The binder, a nanobody (VHH), covers a mostly helical surface of the CRISPR system Cms protein Csm2 from Pseudomonadota, where exposed hydrophobic side chains lie among charged ones. All structures and effects on binding described here come from computational prediction, not laboratory measurement.

Target sequence: MSYSNTNTSSSPVEWTVTLKLDPPLAGDLFSTQAERAARKCRSSKTENKSTQIRRFYDELVLWHEQVKTAPDPKAKFREIEPYLQMLRAKAAYARARKLIDENFRVLVNALLDGIKDPASLENGKLFFEAFLGFRKFLEMNEK

Starting binder: EVQLVESGGGVVQPGGSLRLSCVASRINFRLRFMAWYRQTPGNQRDWLATIAPSGRTGYADSVKGRFTVSRDNAKNTVYLQMNSLRPEDTALYYCRDLVGDYWGQGTLVTVSS

Backbone model:
């Protein structure tokens, strides 16, 4: 009797990314790093459509606004952090539905790994804004 | 409230030039990707040019070489220099904050003899 190890391994994830969102920030965080991420996360016919990508950004903006306007932003961040982290599960679900690609799922997780307090939440929002801007810029200028 | 206000439109003869301006308020302008579009009646808005926060630019083929987009971050302003204007450039011109998805109300450019 042989043990069959039919490993249905998917292609290995070739892209890894770490985002440092706490000060001091890298000078290229909102430029070269965001553009590199945008190049990895381009739209296809079925995956990474702008409406799908935008849903993640809009939720991040929602949480940022609640924390920013709270009387005690640090306390508010601790309150909402578990719900912010649910974006990992939403990305996994969207990936399973092939609405986003693996590169964007990896980016969402890297973003959430970098968000630990109100300041890094704001910088995560700014990174995502730059990422969206480069995505649109590339779509308009590099077909 | 975010506002984008275009100006500088007008009537010009073919071969002429115009410079459009778009002043932005209540956004972090220096971090924004800004774009120009135009629209003729009954048609969708057509993309013309984009300018990144760094100043990198991109253009639609229809205007490349004739139009130049630029920005002045100190004045929260994006510009469109339009040269060698043609009758088919007659349109309502809009600026747009690409990420925030905010639009101005437009400025009319008419190119006619």
């Amino acid at each position: 009797m042989s043990y069959s190890n039919t490993n249905t391994s998917s292609s290995p994830v070739e892209w890894t990314v770490t985002l440092k969102l706490d000060p001091p920030l890298a000078g290229d965080l909102f430029s070269t790093q965001a553009e590199r991420a945008a190049r990895k996360c381009r739209s296809s016919k079925t995956e990474n459509k702008s409406t799908q990508i935008r849903r993640f950004y809009d939720e991040l903006v929602l949480w940022h606004e609640q924390v920013k306007t709270a009387p005690d932003p640090k306390a508010k961040f601790r309150e909402i952090e578990p719900y912010l982290q649910m974006l990992r599960a939403k990305a996994a679900y969207a990936r399973a539905r092939k609405l986003i690609d693996e590169n964007f799922r990896v980016l969402v997780n890297a973003l959430l790994d970098g968000i630990k307090d109100p300041a890094s939440l704001e910088n995560g929002k700014l990174f995502f804004e730059a990422f969206l801007g480069f995505r649109k810029f590339l779509e308009m200028n590099e077909k | 409230e975010v506002q984008l206000v275009e100006s500088g439109g007008g009537v010009v003869q073919p071969g002429g030039s115009l410079r459009l301006s778009c002043v932005a308020s209540r956004i972090n302008f220096r971090l924004r990707f800004m774009a120009w579009y135009r629209q003729t009646p009954g048609n969708q808005r057509d993309w013309l040019a984009t300018i990144a926060p760094s100043g990198r630019t991109g253009y639609a083929d229809s205007v490349k070489g004739r139009f130049t987009v630029s920005r002045d971050n100190a004045k929260n302003t994006v510009y469109l220099q339009m040269n060698s204007l043609r009758p088919e450039d007659t349109a309502l011109y809009y600026c747009r904050d690409l990420v925030g998805d905010y639009w101005g109300q437009g400025t009319l450019v008419t190119v006619s003899s």

Residues are numbered sequentially along each chain, not by an antibody scheme. Initially, binder F33 (CDR1), T50 and A52 (CDR2) gather around target F137, while binder R56 pairs with target E35. In CDR3, the backbones of L98 and V99 hydrogen-bond to target K136 and R54, respectively. Each candidate is built on, and compared with, the best design so far.

Once T57→Q is introduced in CDR2, the first candidate is predicted to be neither a tighter nor a weaker binder. Both side chains only graze target F137, so the longer amide apparently finds no new partner. T57 stays.

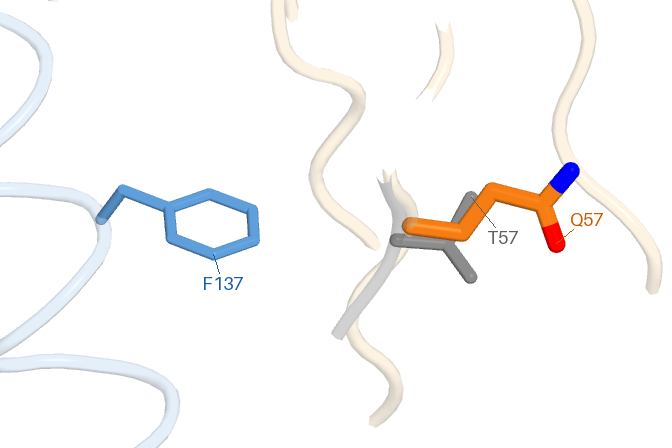
T57→Q beside target F137, with the old side chain in gray, the new one in orange and target residues in blue. Dashes in these pictures mark polar contacts in a single prediction; some don't hold up in repeat predictions, and the text doesn't count them.

With G100→L and D101→E applied in CDR3, predicted binding is enhanced. G100 brushes target R54, whereas L100 brushes Y57 and E129. D101 has no lasting partner, but the longer E101 forms a salt bridge with target R54, and binder R96 no longer sits near the like-charged target K136. Better charge pairing may explain the gain, though the mutations are not separated. Both are carried forward.

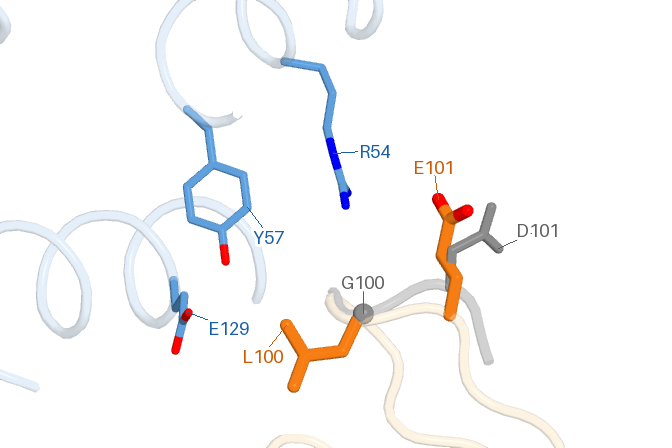
G100→L and D101→E with target R54, Y57 and E129.

In silico, the affinity of the CDR1 variant R32→H declines sharply. The arginine's salt bridge to target E129 becomes a hydrogen bond, while binder E101 gains a salt bridge to target K136. These changes do not readily explain so large a drop. R32 stays.

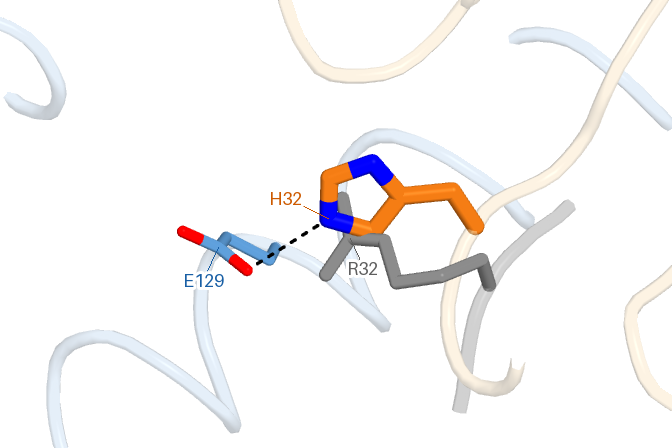
R32→H with target E129.

The predicted binding verdict for A52→V in CDR2 is an improvement. Alanine contacts target F137 alone, and valine also reaches F134, plausibly filling space beside the aromatic rings. Binder F33 trades target F137 for A130, and binder R56 loses contact with F137. Binder E101 settles against target R54 and also pairs with K136. V52 is carried forward.

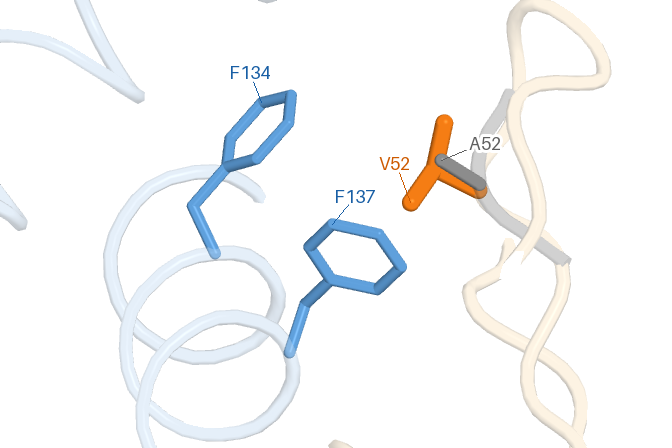
A52→V with target F134 and F137.

For L31→M in CDR1, the computed result is a neutral change. Methionine keeps the leucine's contact with target L126 and adds F30, to no evident benefit. L31 stays.

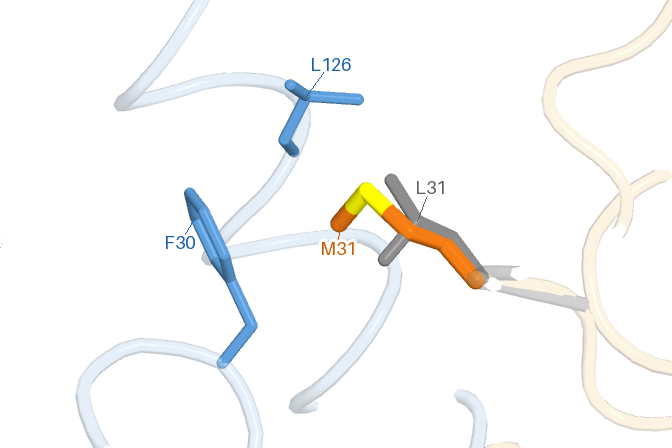
L31→M with target F30 and L126.

Introducing G58→K in CDR2 and R96→Y in CDR3 is expected to raise binding. G58 only skims target F137 and N141. The lysine lies against F137 and M140 and hydrogen-bonds to the backbone of F137, L138 and M140, where carbonyls near a helix end would suit its positive charge. Y96 grazes target K136, whereas R96 has no persistent contact. Binder T50, R56 and D61 also gain contacts with target M140, F137 and N141, respectively. The credit belongs to the pair, and both are carried forward.

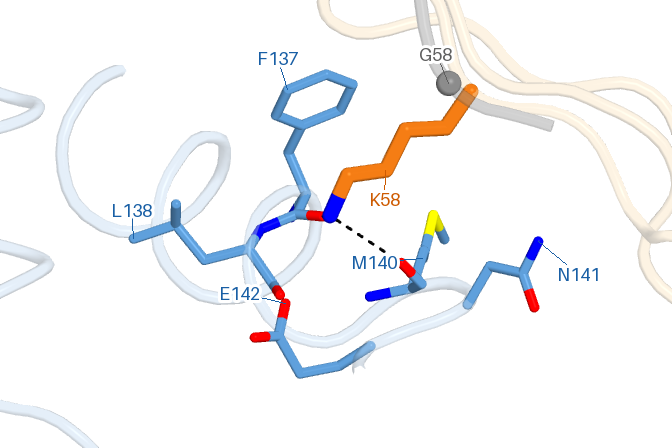
G58→K with target F137, L138, M140, N141 and E142.

Once the reversions K58→G and E101→D are introduced, the candidate becomes a weaker binder in the model. Glycine gives up the lysine's hydrogen bonds and packing, and binder T50, R56 and Y59 each lose a contact. D101 keeps the salt bridges to target R54 and K136 but no longer rests against R54. Either mutation could contribute, and neither is kept.

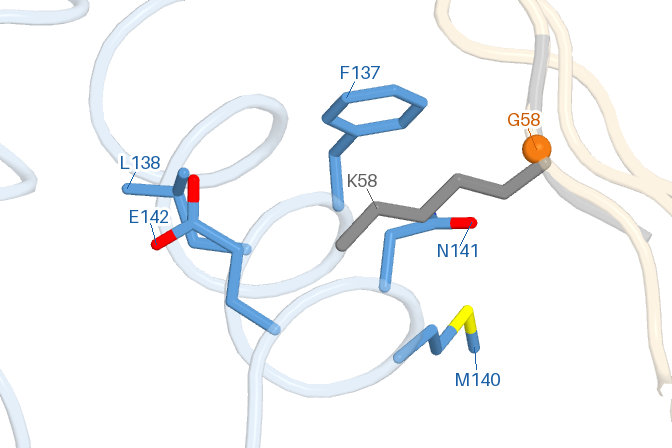
K58→G with target F137, L138, M140, N141 and E142.

With N28→L applied in CDR1, binding is predicted to be maintained. The asparagine has no regular partner, and leucine meets target L126. Binder L31 already touches that residue, so further coverage may add little. N28 stays.

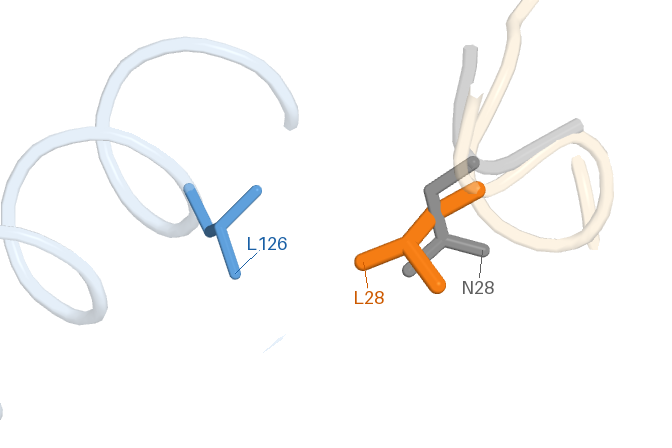
N28→L with target L126.

The modelled affinity of the CDR3 variant L100→I is on par with that of the best design so far. Leucine lightly touches target R54, Y57 and E129, and isoleucine only R54. Such glancing contacts probably matter little, and L100 stays.

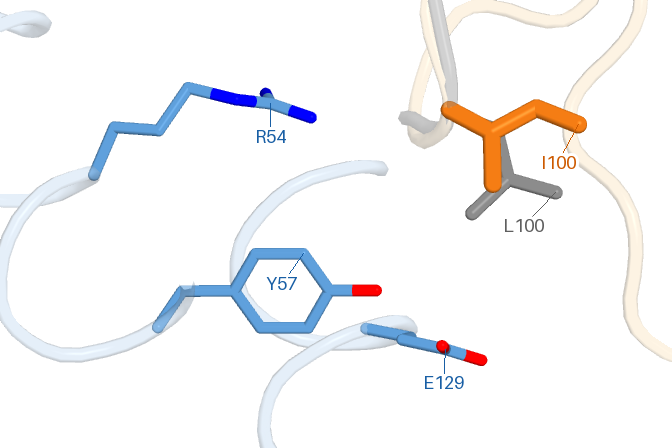
L100→I with target R54, Y57 and E129.

For V52→A with K58→G, both in CDR2, the computed verdict is worsened binding. Alanine still meets target F137, as valine does, but the lysine's hydrogen bonds and packing disappear. Binder F33 shifts from target A130 back to F137, while binder W47 and T50 lose target N141 and M140, respectively. Two smaller side chains plausibly leave this patch underfilled. Neither is kept.

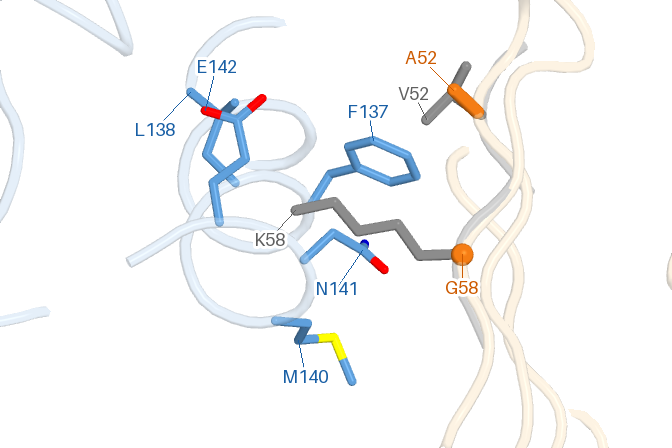
V52→A and K58→G with target F137, L138, M140, N141 and E142.

Together, L31→T and F33→L in CDR1 amount to a large predicted setback. T31 retains target L126 and adds F30, and binder N28 also reaches L126. L33 keeps target G133 and F134 but exchanges A130 for F137, while binder W47, R56 and K58 each lose a contact. A flat ring may cover the helix at the small A130 and G133 better than leucine does, although the threonine could share responsibility. Both mutations are dropped.

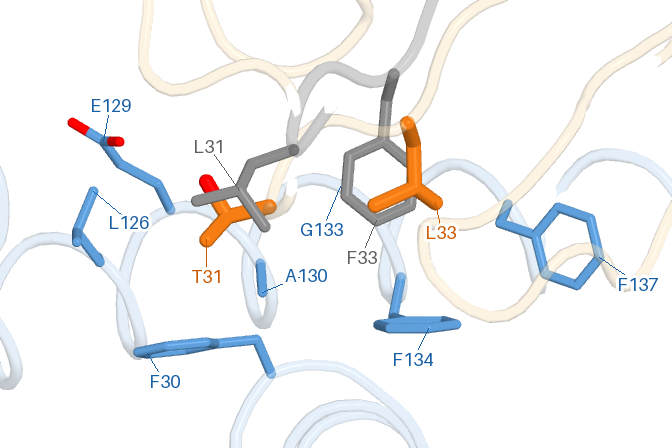
L31→T and F33→L with target F30, L126, E129, A130, G133, F134 and F137.

Introducing L31→Y in CDR1 is expected to leave binding intact. Tyrosine rests against target L126 just as leucine does, its ring and hydroxyl finding no additional partner. L31 stays.

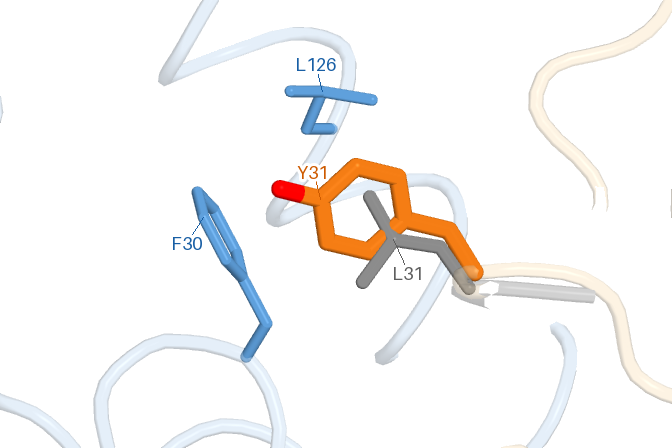
L31→Y with target F30 and L126.

Once R32→S in CDR1 and K58→G in CDR2 are introduced, the modelled binder is neither tighter nor weaker. The salt bridge to target E129 vanishes, as do the lysine's hydrogen bonds and packing, and binder T50, R56 and D61 each lose a contact. These losses do not explain the steady outcome. They suggest that neither R32 nor K58 is indispensable, and that the histidine's earlier penalty reflects more than a missing salt bridge. Neither mutation is adopted.

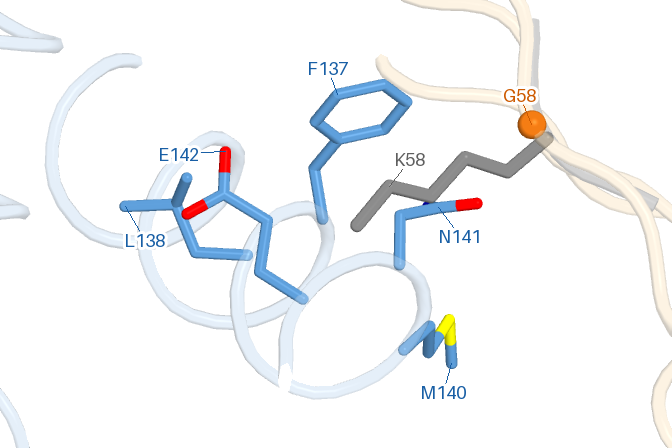
K58→G with target F137, L138, M140, N141 and E142.

With L31→F applied in CDR1, computed binding is maintained. The leucine's firm contact with target L126 gives way to light touches on F30 and L126. Like methionine and tyrosine, phenylalanine suggests a tolerant position at the rim of the interface. L31 stays.

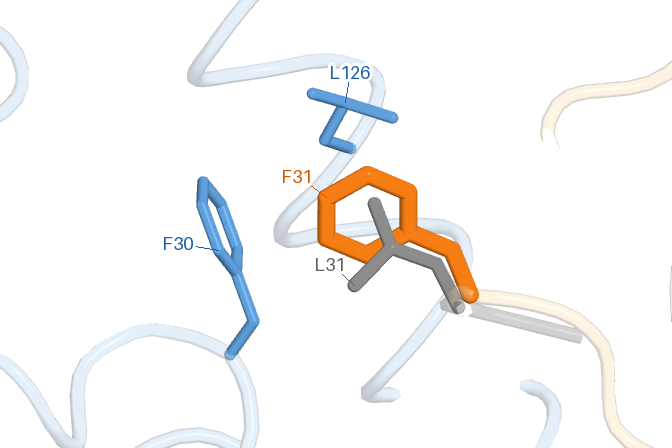
L31→F with target F30 and L126.

In silico, the affinity of the CDR2 variant T50→Y falls far below that of the best design so far. Tyrosine keeps the threonine's contacts with target F137 and M140 and adds a hydrogen bond to the G133 backbone. However, binder K58 and D61 lose their hydrogen bonds to target L138 and N141, respectively, and binder R56 moves away from the like-charged target R39. The bulky ring may crowd this central position and displace its neighbors. T50 stays.

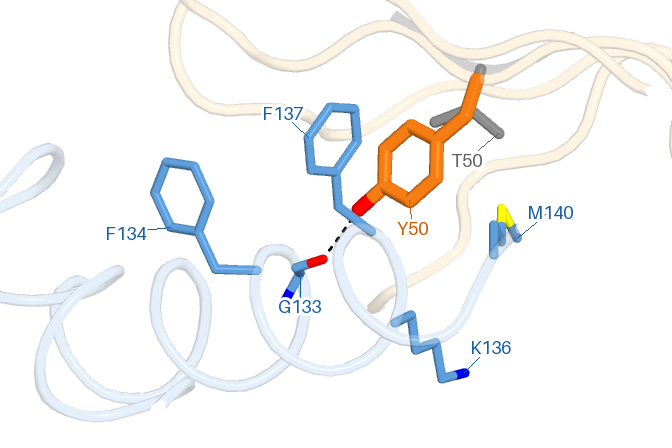
T50→Y with target G133, F134, K136, F137 and M140.

The predicted verdict for R56→K in CDR2 with Y96→D in CDR3 is worsened binding. Lysine preserves the salt bridge to target E35 and avoids R39, but loses the arginine's contact with F137. D96 lacks the tyrosine's light touch on target K136, and binder E101 disengages from target R54. Lost packing or the added negative charge could be responsible. Neither mutation is kept.

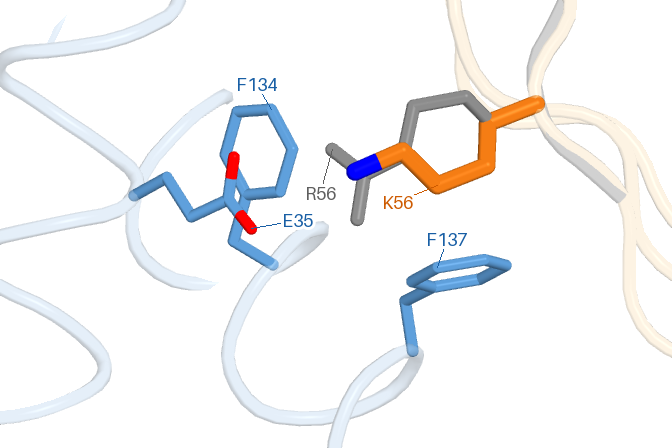
R56→K with target E35, F134 and F137.

For R56→Y in CDR2 with V99→F in CDR3, the computed result is a severe setback. Beforehand, R56 pairs with target E35, and V99 nestles against target E129 and L132 while its backbone binds R54. The candidate cannot be placed reliably on the target, so its new contacts are unknown. Lost charge and added bulk are both possible causes. Both mutations are dropped.

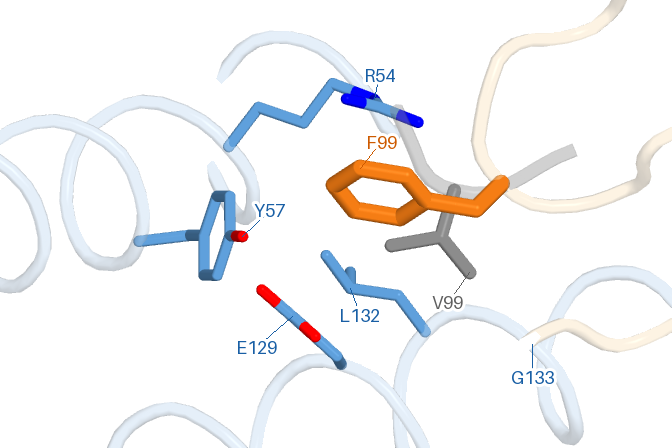
V99→F with target R54, Y57, E129, L132 and G133.

The overall best design is the sixth candidate, carrying A52→V, G58→K, R96→Y, G100→L and D101→E. It is predicted to bind far better than the starting design, with a confidently modelled interface.

Final binder: EVQLVESGGGVVQPGGSLRLSCVASRINFRLRFMAWYRQTPGNQRDWLATIVPSGRTKYADSVKGRFTVSRDNAKNTVYLQMNSLRPEDTALYYCYDLVLEYWGQGTLVTVSS

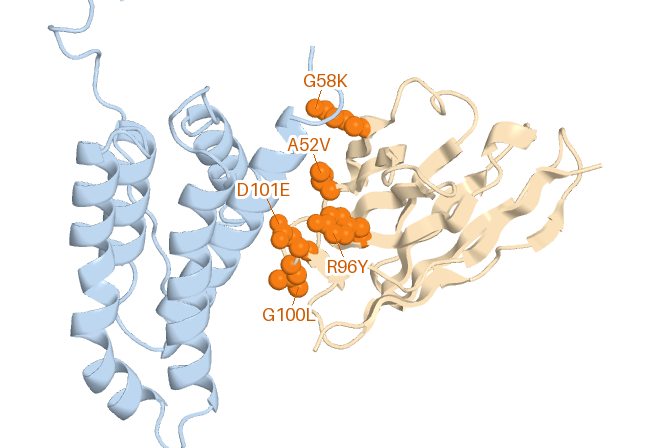
The final complex, with the target in pale blue, the binder in pale orange and side chains that differ from the start as orange spheres.

The predictions favor close, uncrowded coverage of the target surface from A130 to M140. On the binder, that means a compact residue at 50 and valine at 52 against target F137, the aromatic F33 over G133 and F134, and W47 and L98 against M140. Around this core they favor R56 facing target E35, the modestly sized V99 against L132, and glutamate at 101 between R54 and K136. Lysine at 58 with tyrosine at 96 is also favored, although K58 appears dispensable alongside S32. Of the adopted mutations, only V52 shows its benefit in isolation.

Binder positions 28, 31, 57 and 100 tolerate the single mutations tried, without predicted gain. The predictions argue most strongly against tyrosine at 50, histidine at 32, and the pairs T31 with L33 and Y56 with F99, and less strongly against K56 with D96 or glycine at 58 combined with A52 or D101.